Interviewer: An arginine sits in a loop beside a patch of hydrophobic strand residues on our target, 3-hydroxydecanoyl-[acyl-carrier-protein] dehydratase from Mesorhizobium japonicum.

The target sequence is: MAGKSSYDYEELLACARGELFGEGNAQLPYPPMLMFDRITEISETGGAFDKGFIRAEFDIKPDLWFFACHFIGNPIMPGCLGLDALWQLTGFYLGWLGEPGKGMALSTGEVKFKGMVTPSVKKVEYGVDFKRVMRGRLVLGIADGWMKADGEPIYAATDLKVGLSKQSAVA

The starting minibinder, 80 residues long, is: SLDRYMDQLNDAVEALVDELNRMLANGASLDDLYARIDEARAEVVRSLRAQGASNAEVAEVVEIYDEITHIFMQQVKMFQ

A model of the two together, with the target as the first chain:
Amino acid sequence: MAGKSSYDYEELLACARGELFGEGNAQLPYPPMLMFDRITEISETGGAFDKGFIRAEFDIKPDLWFFACHFIGNPIMPGCLGLDALWQLTGFYLGWLGEPGKGMALSTGEVKFKGMVTPSVKKVEYGVDFKRVMRGRLVLGIADGWMKADGEPIYAATDLKVGLSKQSAVA
Amino acid sequence: SLDRYMDQLNDAVEALVDELNRMLANGASLDDLYARIDEARAEVVRSLRAQGASNAEVAEVVEIYDEITHIFMQQVKMFQ
């Protein structure tokens, strides 16, 4: 069921409802935990390691929920939400390949936060570049991720690991 | 070389999953499965070292082994 090369917001919401890849398969979190507005490109080839990639964008608005509380008087997008977006995209990719099961964030290697997303940022771009996808009875994706704010690189993560886990014995 | 080791790991995991499923079909307990996973882990380490894998390479392969066998055991527990 490898699908389209891009996905709009309504398609992301369908994935969050379990409707894009089907029951028991990869599923994005629903707003407000969904951390991007569109997938701009997804491919089984290319990327930094020539083993596939996914790209997404998030339009930054001053009224995003986390700016009101993180922190009062000093609004900054939490770095952990950027990291979670990278895991969300890694999981989406595995489901997009047609592999069964729900995403399970397993780990990440080194994460570097070198910049901030404030309300003055207009757009965040995410990239995930796959190094390895282990497919078979068990599915594991291993990728590096990055994040840009208005074109400036701000986050890097090495060895994002996401697995797919079957949630039901009923065949 | 790391790519080759990972391909070998993938083959080993496929064979291990077949074995673990046979053990389940024959009434193996969770403890039996964990013991076999631990034993197979040692076999992977010995094989990598025999091929001249560095400590860093062994650590990387073993980390992935632990993550993927964790996925398997999560699935087994859901069907208990």

How do they meet?

Designer: Nothing here is measured in a lab; structures and outcomes alike are computed. That arginine is the target's R137. Binder helix 1 runs past it and target R132 and M134, while helix 3 covers target L106, L138, L140 and I142. Each trial is compared with the parent sequence, meaning the best design so far.

Interviewer: Binder I71, in helix 3, rests against target L106. Should I71→L bind worse than the parent sequence?

Designer: No, it is predicted to bind about the same, so I71 stays. Leucine meets target L138 and G163 instead, apparently trading one nonpolar contact for others of similar worth.

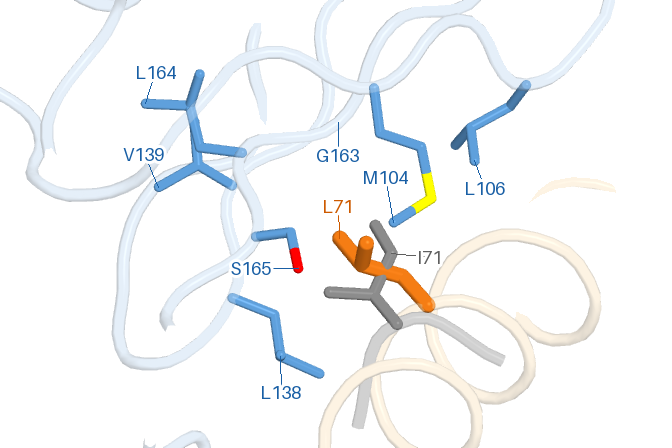
Binder I71→L near target L106, L138 and G163, with the old side chain gray, the new one orange and target residues blue. Only one of the repeated predictions is pictured each time, with dashes for its possible hydrogen bonds; the description keeps to bonds found in a majority of the models.

Interviewer: Binder M78, late in helix 3, has no consistent partner on the target. Is M78→L a help, a hindrance or neither?

Designer: Neither, by the prediction, and M78 remains. Leucine reaches target Q167, but leaning on a polar loop residue probably buries little hydrophobic surface.

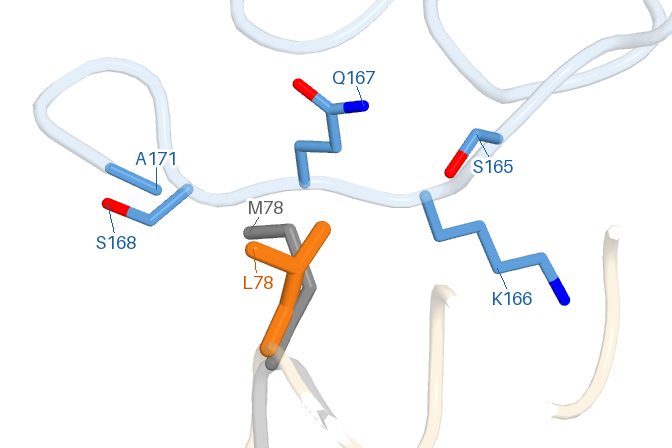
Binder M78→L beside target K166, Q167 and S168.

Interviewer: Binder E67, in helix 3, hydrogen-bonds to target S107 and lies against K161. Is predicted binding worse or better with E67→A?

Designer: Better, and A67 joins the parent sequence. Alanine touches target L140. Binder E63 gains packing against target K161 and binder I71 against G163, though binder N10 leaves target M134. A small side chain may let the helix settle closer to the strands, outweighing the lost hydrogen bond.

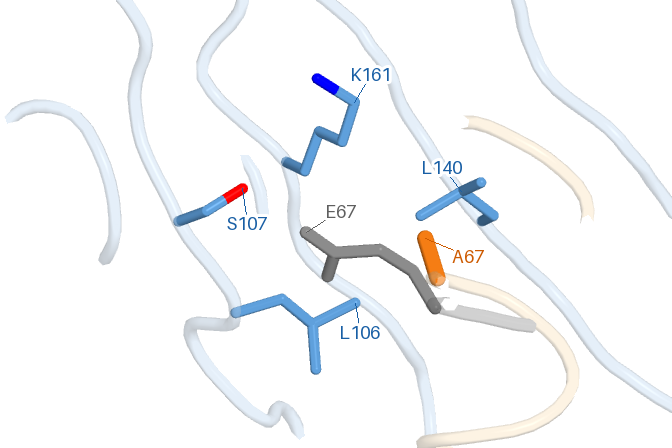
Binder E67→A with target L106, S107, L140 and K161.

Interviewer: Binder E14, in helix 1, lies against target R137, forms a salt bridge with it and hydrogen-bonds to its backbone. Is E14→Q bad news for binding?

Designer: Yes, the prediction is worse, so E14 stays. Glutamine still touches R137 but loses both polar interactions, and a new bond from binder N10 to the backbone of target R135 does not compensate. The lost hold on the R137 backbone is a likely cause.

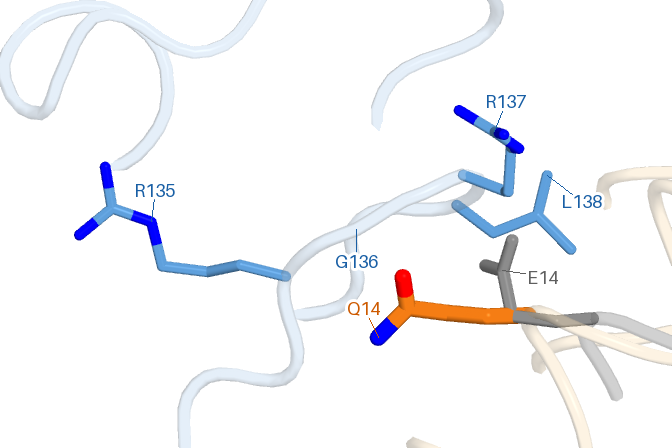
Binder E14→Q beside the target loop from R135 to L138.

Interviewer: Binder A67 sits against target L140. Should the A67→V variant bind worse than the parent sequence?

Designer: Yes, it is expected to bind worse and is dropped. Valine keeps L140, but binder I71 loses target L140 and G163, and binder E63 loses its packing against target K161. The branched side chain may prop the helix away from the strands.

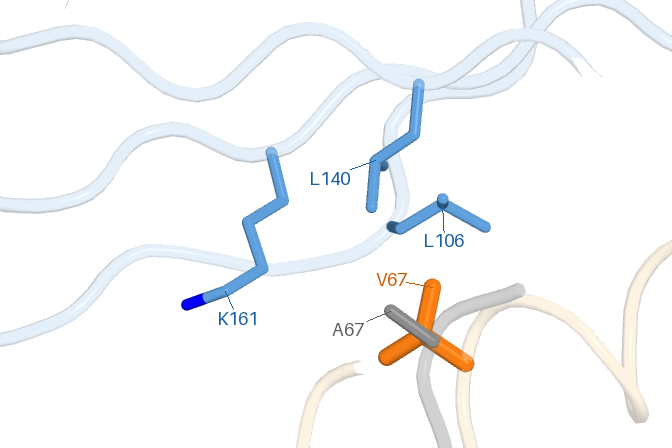
Binder A67→V with target L106, L140 and K161.

Interviewer: Binder I64, in helix 3, contacts target M134 and I142. What is your verdict on I64→W: help, hindrance or neither?

Designer: A large predicted hindrance, so I64 stays. Tryptophan keeps both partners and adds target R132 and L140, so the contacts alone don't explain the drop. The ring may simply be too bulky to sit comfortably here.

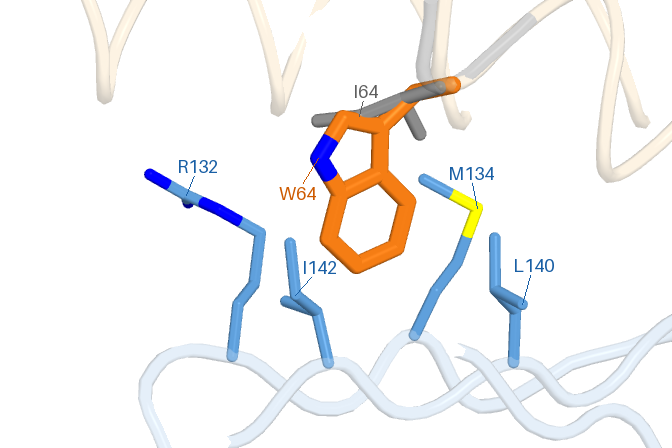
Binder I64→W among target R132, M134, L140 and I142.

Interviewer: Back at binder A67, which touches target L140, is binding worse or better with A67→G?

Designer: Worse, as modelled, and alanine is retained. Glycine only grazes target L106. Removing the methyl group probably costs both the packing on L140 and some helix stability, since glycine makes the backbone more flexible.

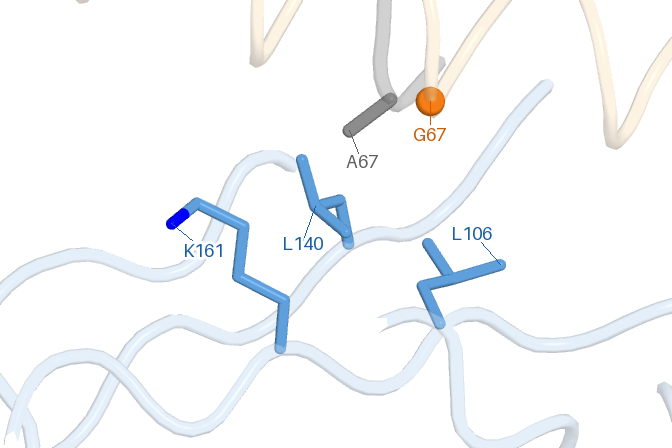
Binder A67→G near target L106, L140 and K161.

Interviewer: Binder E14 and D18, in helix 1, both form salt bridges with target R137, and E14 also bonds to its backbone. Is E14→F + D18→Y bad news?

Designer: Yes, predicted binding is far worse, and neither swap is kept. Neither ring can be placed reliably. Replacing both acids probably removes the polar hold on this loop, though the damage can't be assigned to either swap alone.

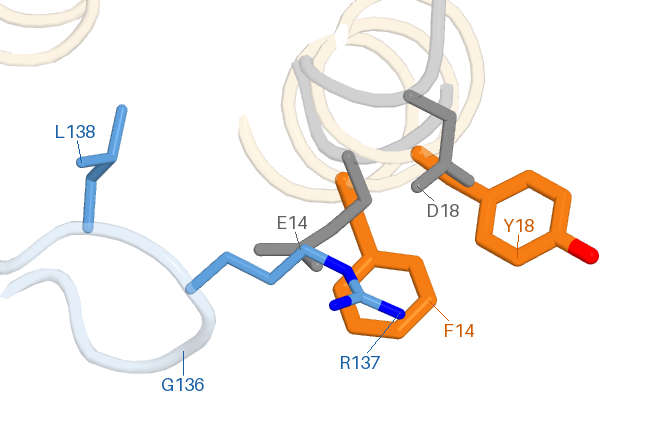
Binder E14→F + D18→Y with target G136, R137 and L138.

Interviewer: Binder I64 lies on target M134 and I142. Should I64→E bind worse than the parent sequence?

Designer: Yes, it is computed to bind worse, so it is set aside. Glutamate keeps I142 and forms a salt bridge with target R132, but leaves M134, which binder N10 now touches. The bridge probably fails to repay the cost of putting a charge against a hydrophobic patch.

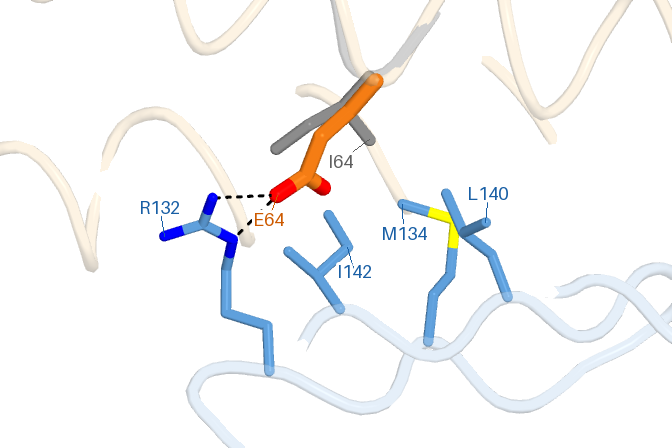
Binder I64→E among target R132, M134, L140 and I142.

Interviewer: Binder I68, in helix 3, nestles against target M134 and L138. Does I68→V help, hinder or do neither?

Designer: Neither, really, in the prediction, and the parent sequence stands. Valine keeps both partners and adds target L140, while target M134 gains binder N10 and loses binder I64. These small rearrangements seem to cancel out.

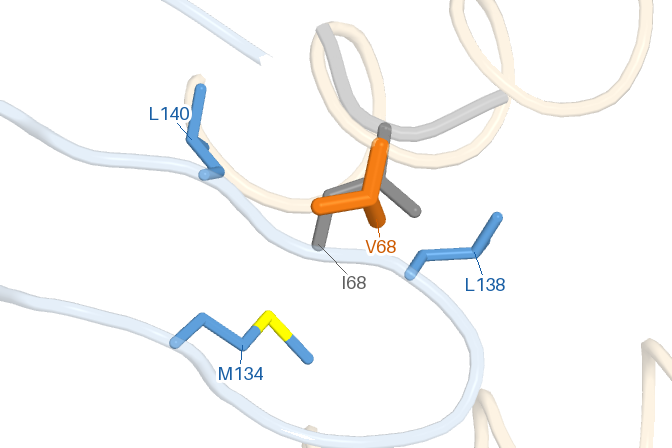
Binder I68→V with target M134, L138 and L140.

Interviewer: Binder L9, in helix 1, also touches target M134. Is binding worse or better with L9→G?

Designer: It is predicted to be far worse, so L9 stays. Glycine makes no lasting contact with the target, although binder I64 picks up target L140. Leucine likely both covers M134 and supports the binder's fold, whereas glycine would leave a gap and loosen the helix.

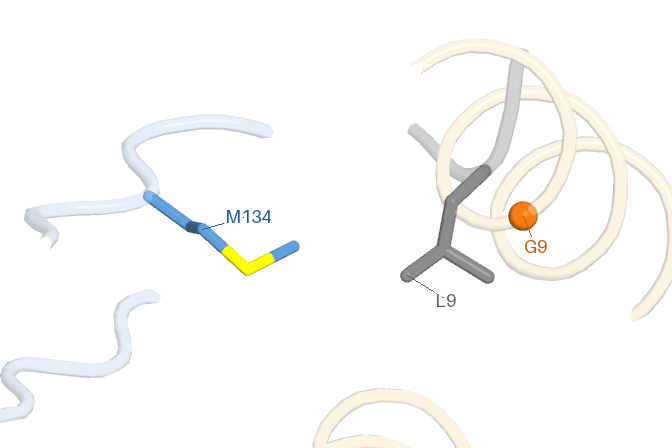
Binder L9→G beside target M134.

Interviewer: Returning to binder I68 and its target partners M134 and L138, is I68→M bad news?

Designer: No, it's good news for predicted binding, and M68 is carried forward. Methionine touches target M134, L138 and L140, while binder N10 meets M134 and bonds to the backbone of target R135. Valine reaches the same residues without benefit, so the gain may come from how the longer, flexible chain fits, or from that N10 bond.

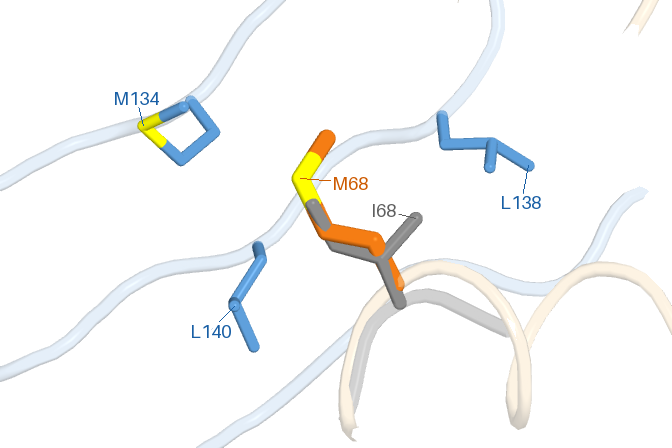
Binder I68→M with target M134, L138 and L140.

Interviewer: In this parent sequence, binder E14 rests on target R137 and bonds to its backbone. Should E14→D bind worse?

Designer: No, it is expected to bind better, and D14 is adopted. Aspartate makes the same contacts, so they don't explain the gain. Perhaps the shorter side chain gives up less freedom in forming the backbone bond.

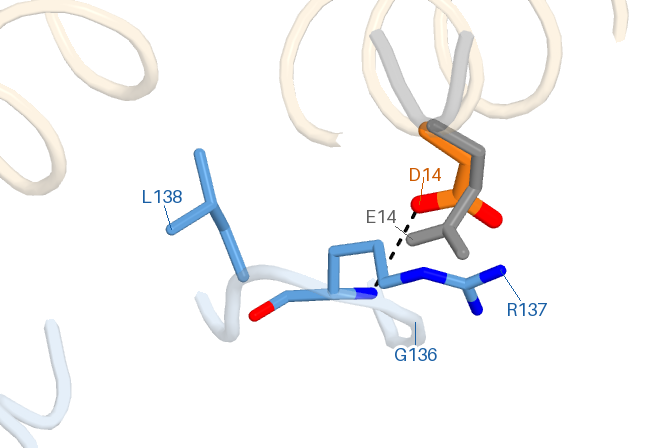
Binder E14→D beside target G136, R137 and L138.

Interviewer: Binder I64 still contacts target M134 and I142. Is I64→T a help, a hindrance or neither?

Designer: Neither, as computed, so I64 remains. Threonine holds M134 and loses I142. Taken with tryptophan and glutamate, this suggests that being compact and uncharged matters more here than touching I142.

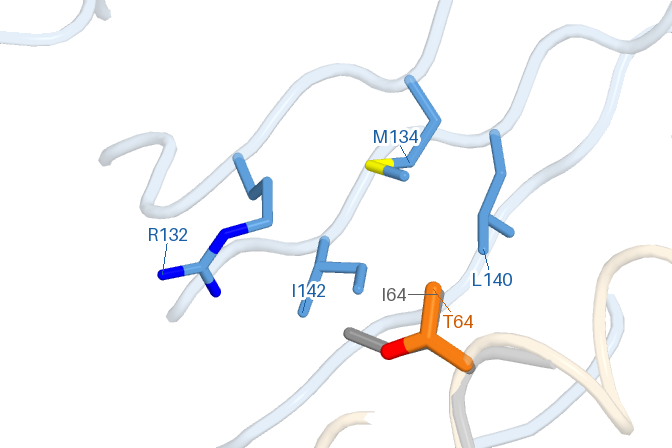
Binder I64→T among target R132, M134, L140 and I142.

Interviewer: In helix 3, binder Q74 touches target M104, and binder F79 lies against target Q167 and S168. Is binding worse or better with Q74→H + F79→N?

Designer: Better, by the prediction, and both enter the parent sequence. Histidine keeps M104 and hydrogen-bonds to target S165. Asparagine leaves Q167, stays against S168 and bonds to its backbone. Hydrogen-bonding groups plausibly suit this polar stretch, but neither swap can be credited alone.

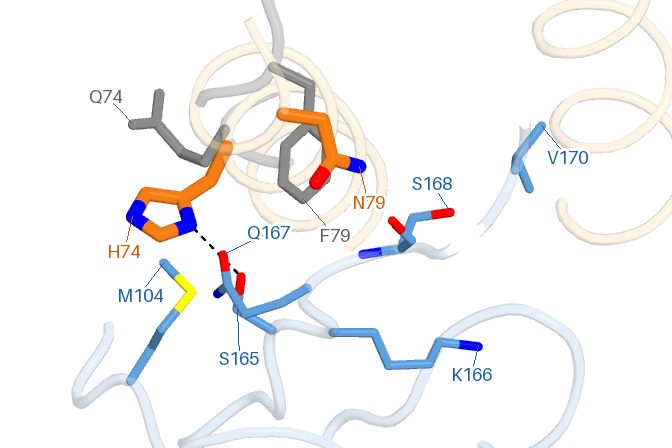
Binder Q74→H + F79→N with target M104, S165, Q167 and S168.

Interviewer: Binder D14 lies against target R137 and bonds to its backbone. Is D14→N bad news?

Designer: No, it is predicted to be neither good nor bad, and D14 stays. Asparagine preserves both contacts, suggesting that the backbone bond matters more at this position than the negative charge.

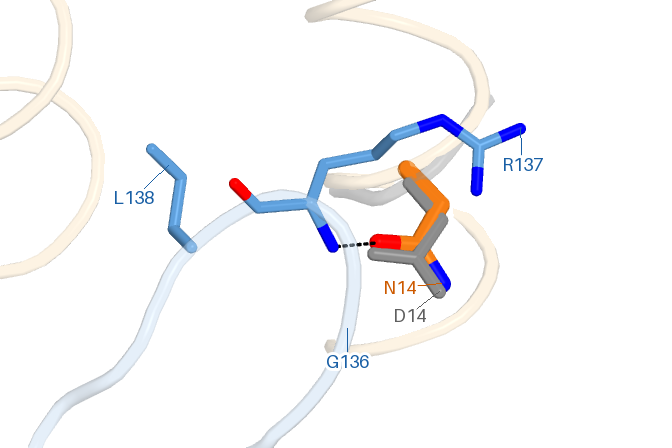
Binder D14→N beside target G136, R137 and L138.

Interviewer: Which design ranks highest overall?

Designer: The one carrying E14→D + E67→A + I68→M + Q74→H + F79→N. It is predicted to bind far better than the start, and its interface is modelled with confidence.

Its sequence is: SLDRYMDQLNDAVDALVDELNRMLANGASLDDLYARIDEARAEVVRSLRAQGASNAEVAEVVEIYDAMTHIFMHQVKMNQ

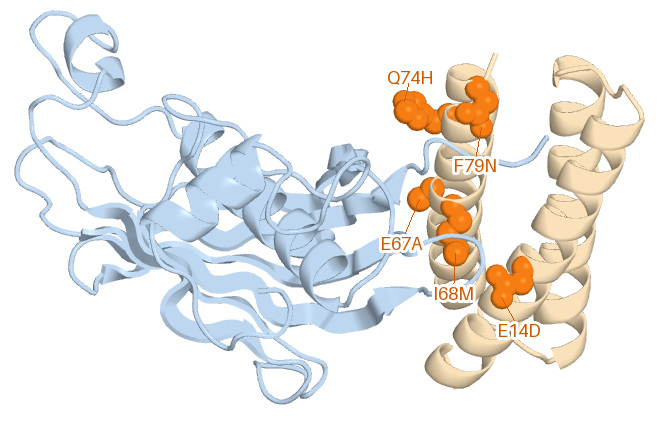
The whole final complex, with the target pale blue, the binder pale orange and side chains that differ from the start as orange spheres.

Interviewer: What does this target want from a binder?

Designer: The predictions favor a closely fitted hydrophobic center over target M134, L138 and L140. On the binder, that means alanine at 67, methionine at 68, a compact uncharged residue at 64 and isoleucine or leucine at 71, with L9 retained.

Around that center, they favor polar partners. Aspartate or asparagine at binder 14 holds the backbone of target R137, and binder H74 and N79, as a pair, bond to target S165 and S168. Binder D3, D18 and E63 form salt bridges with the target's basic residues, though none is varied alone.

The predictions argue against glycine at binder 9 or 67, valine or glutamate at 67, tryptophan or glutamate at 64, glutamine at 14, and aromatic rings at 14 and 18 together.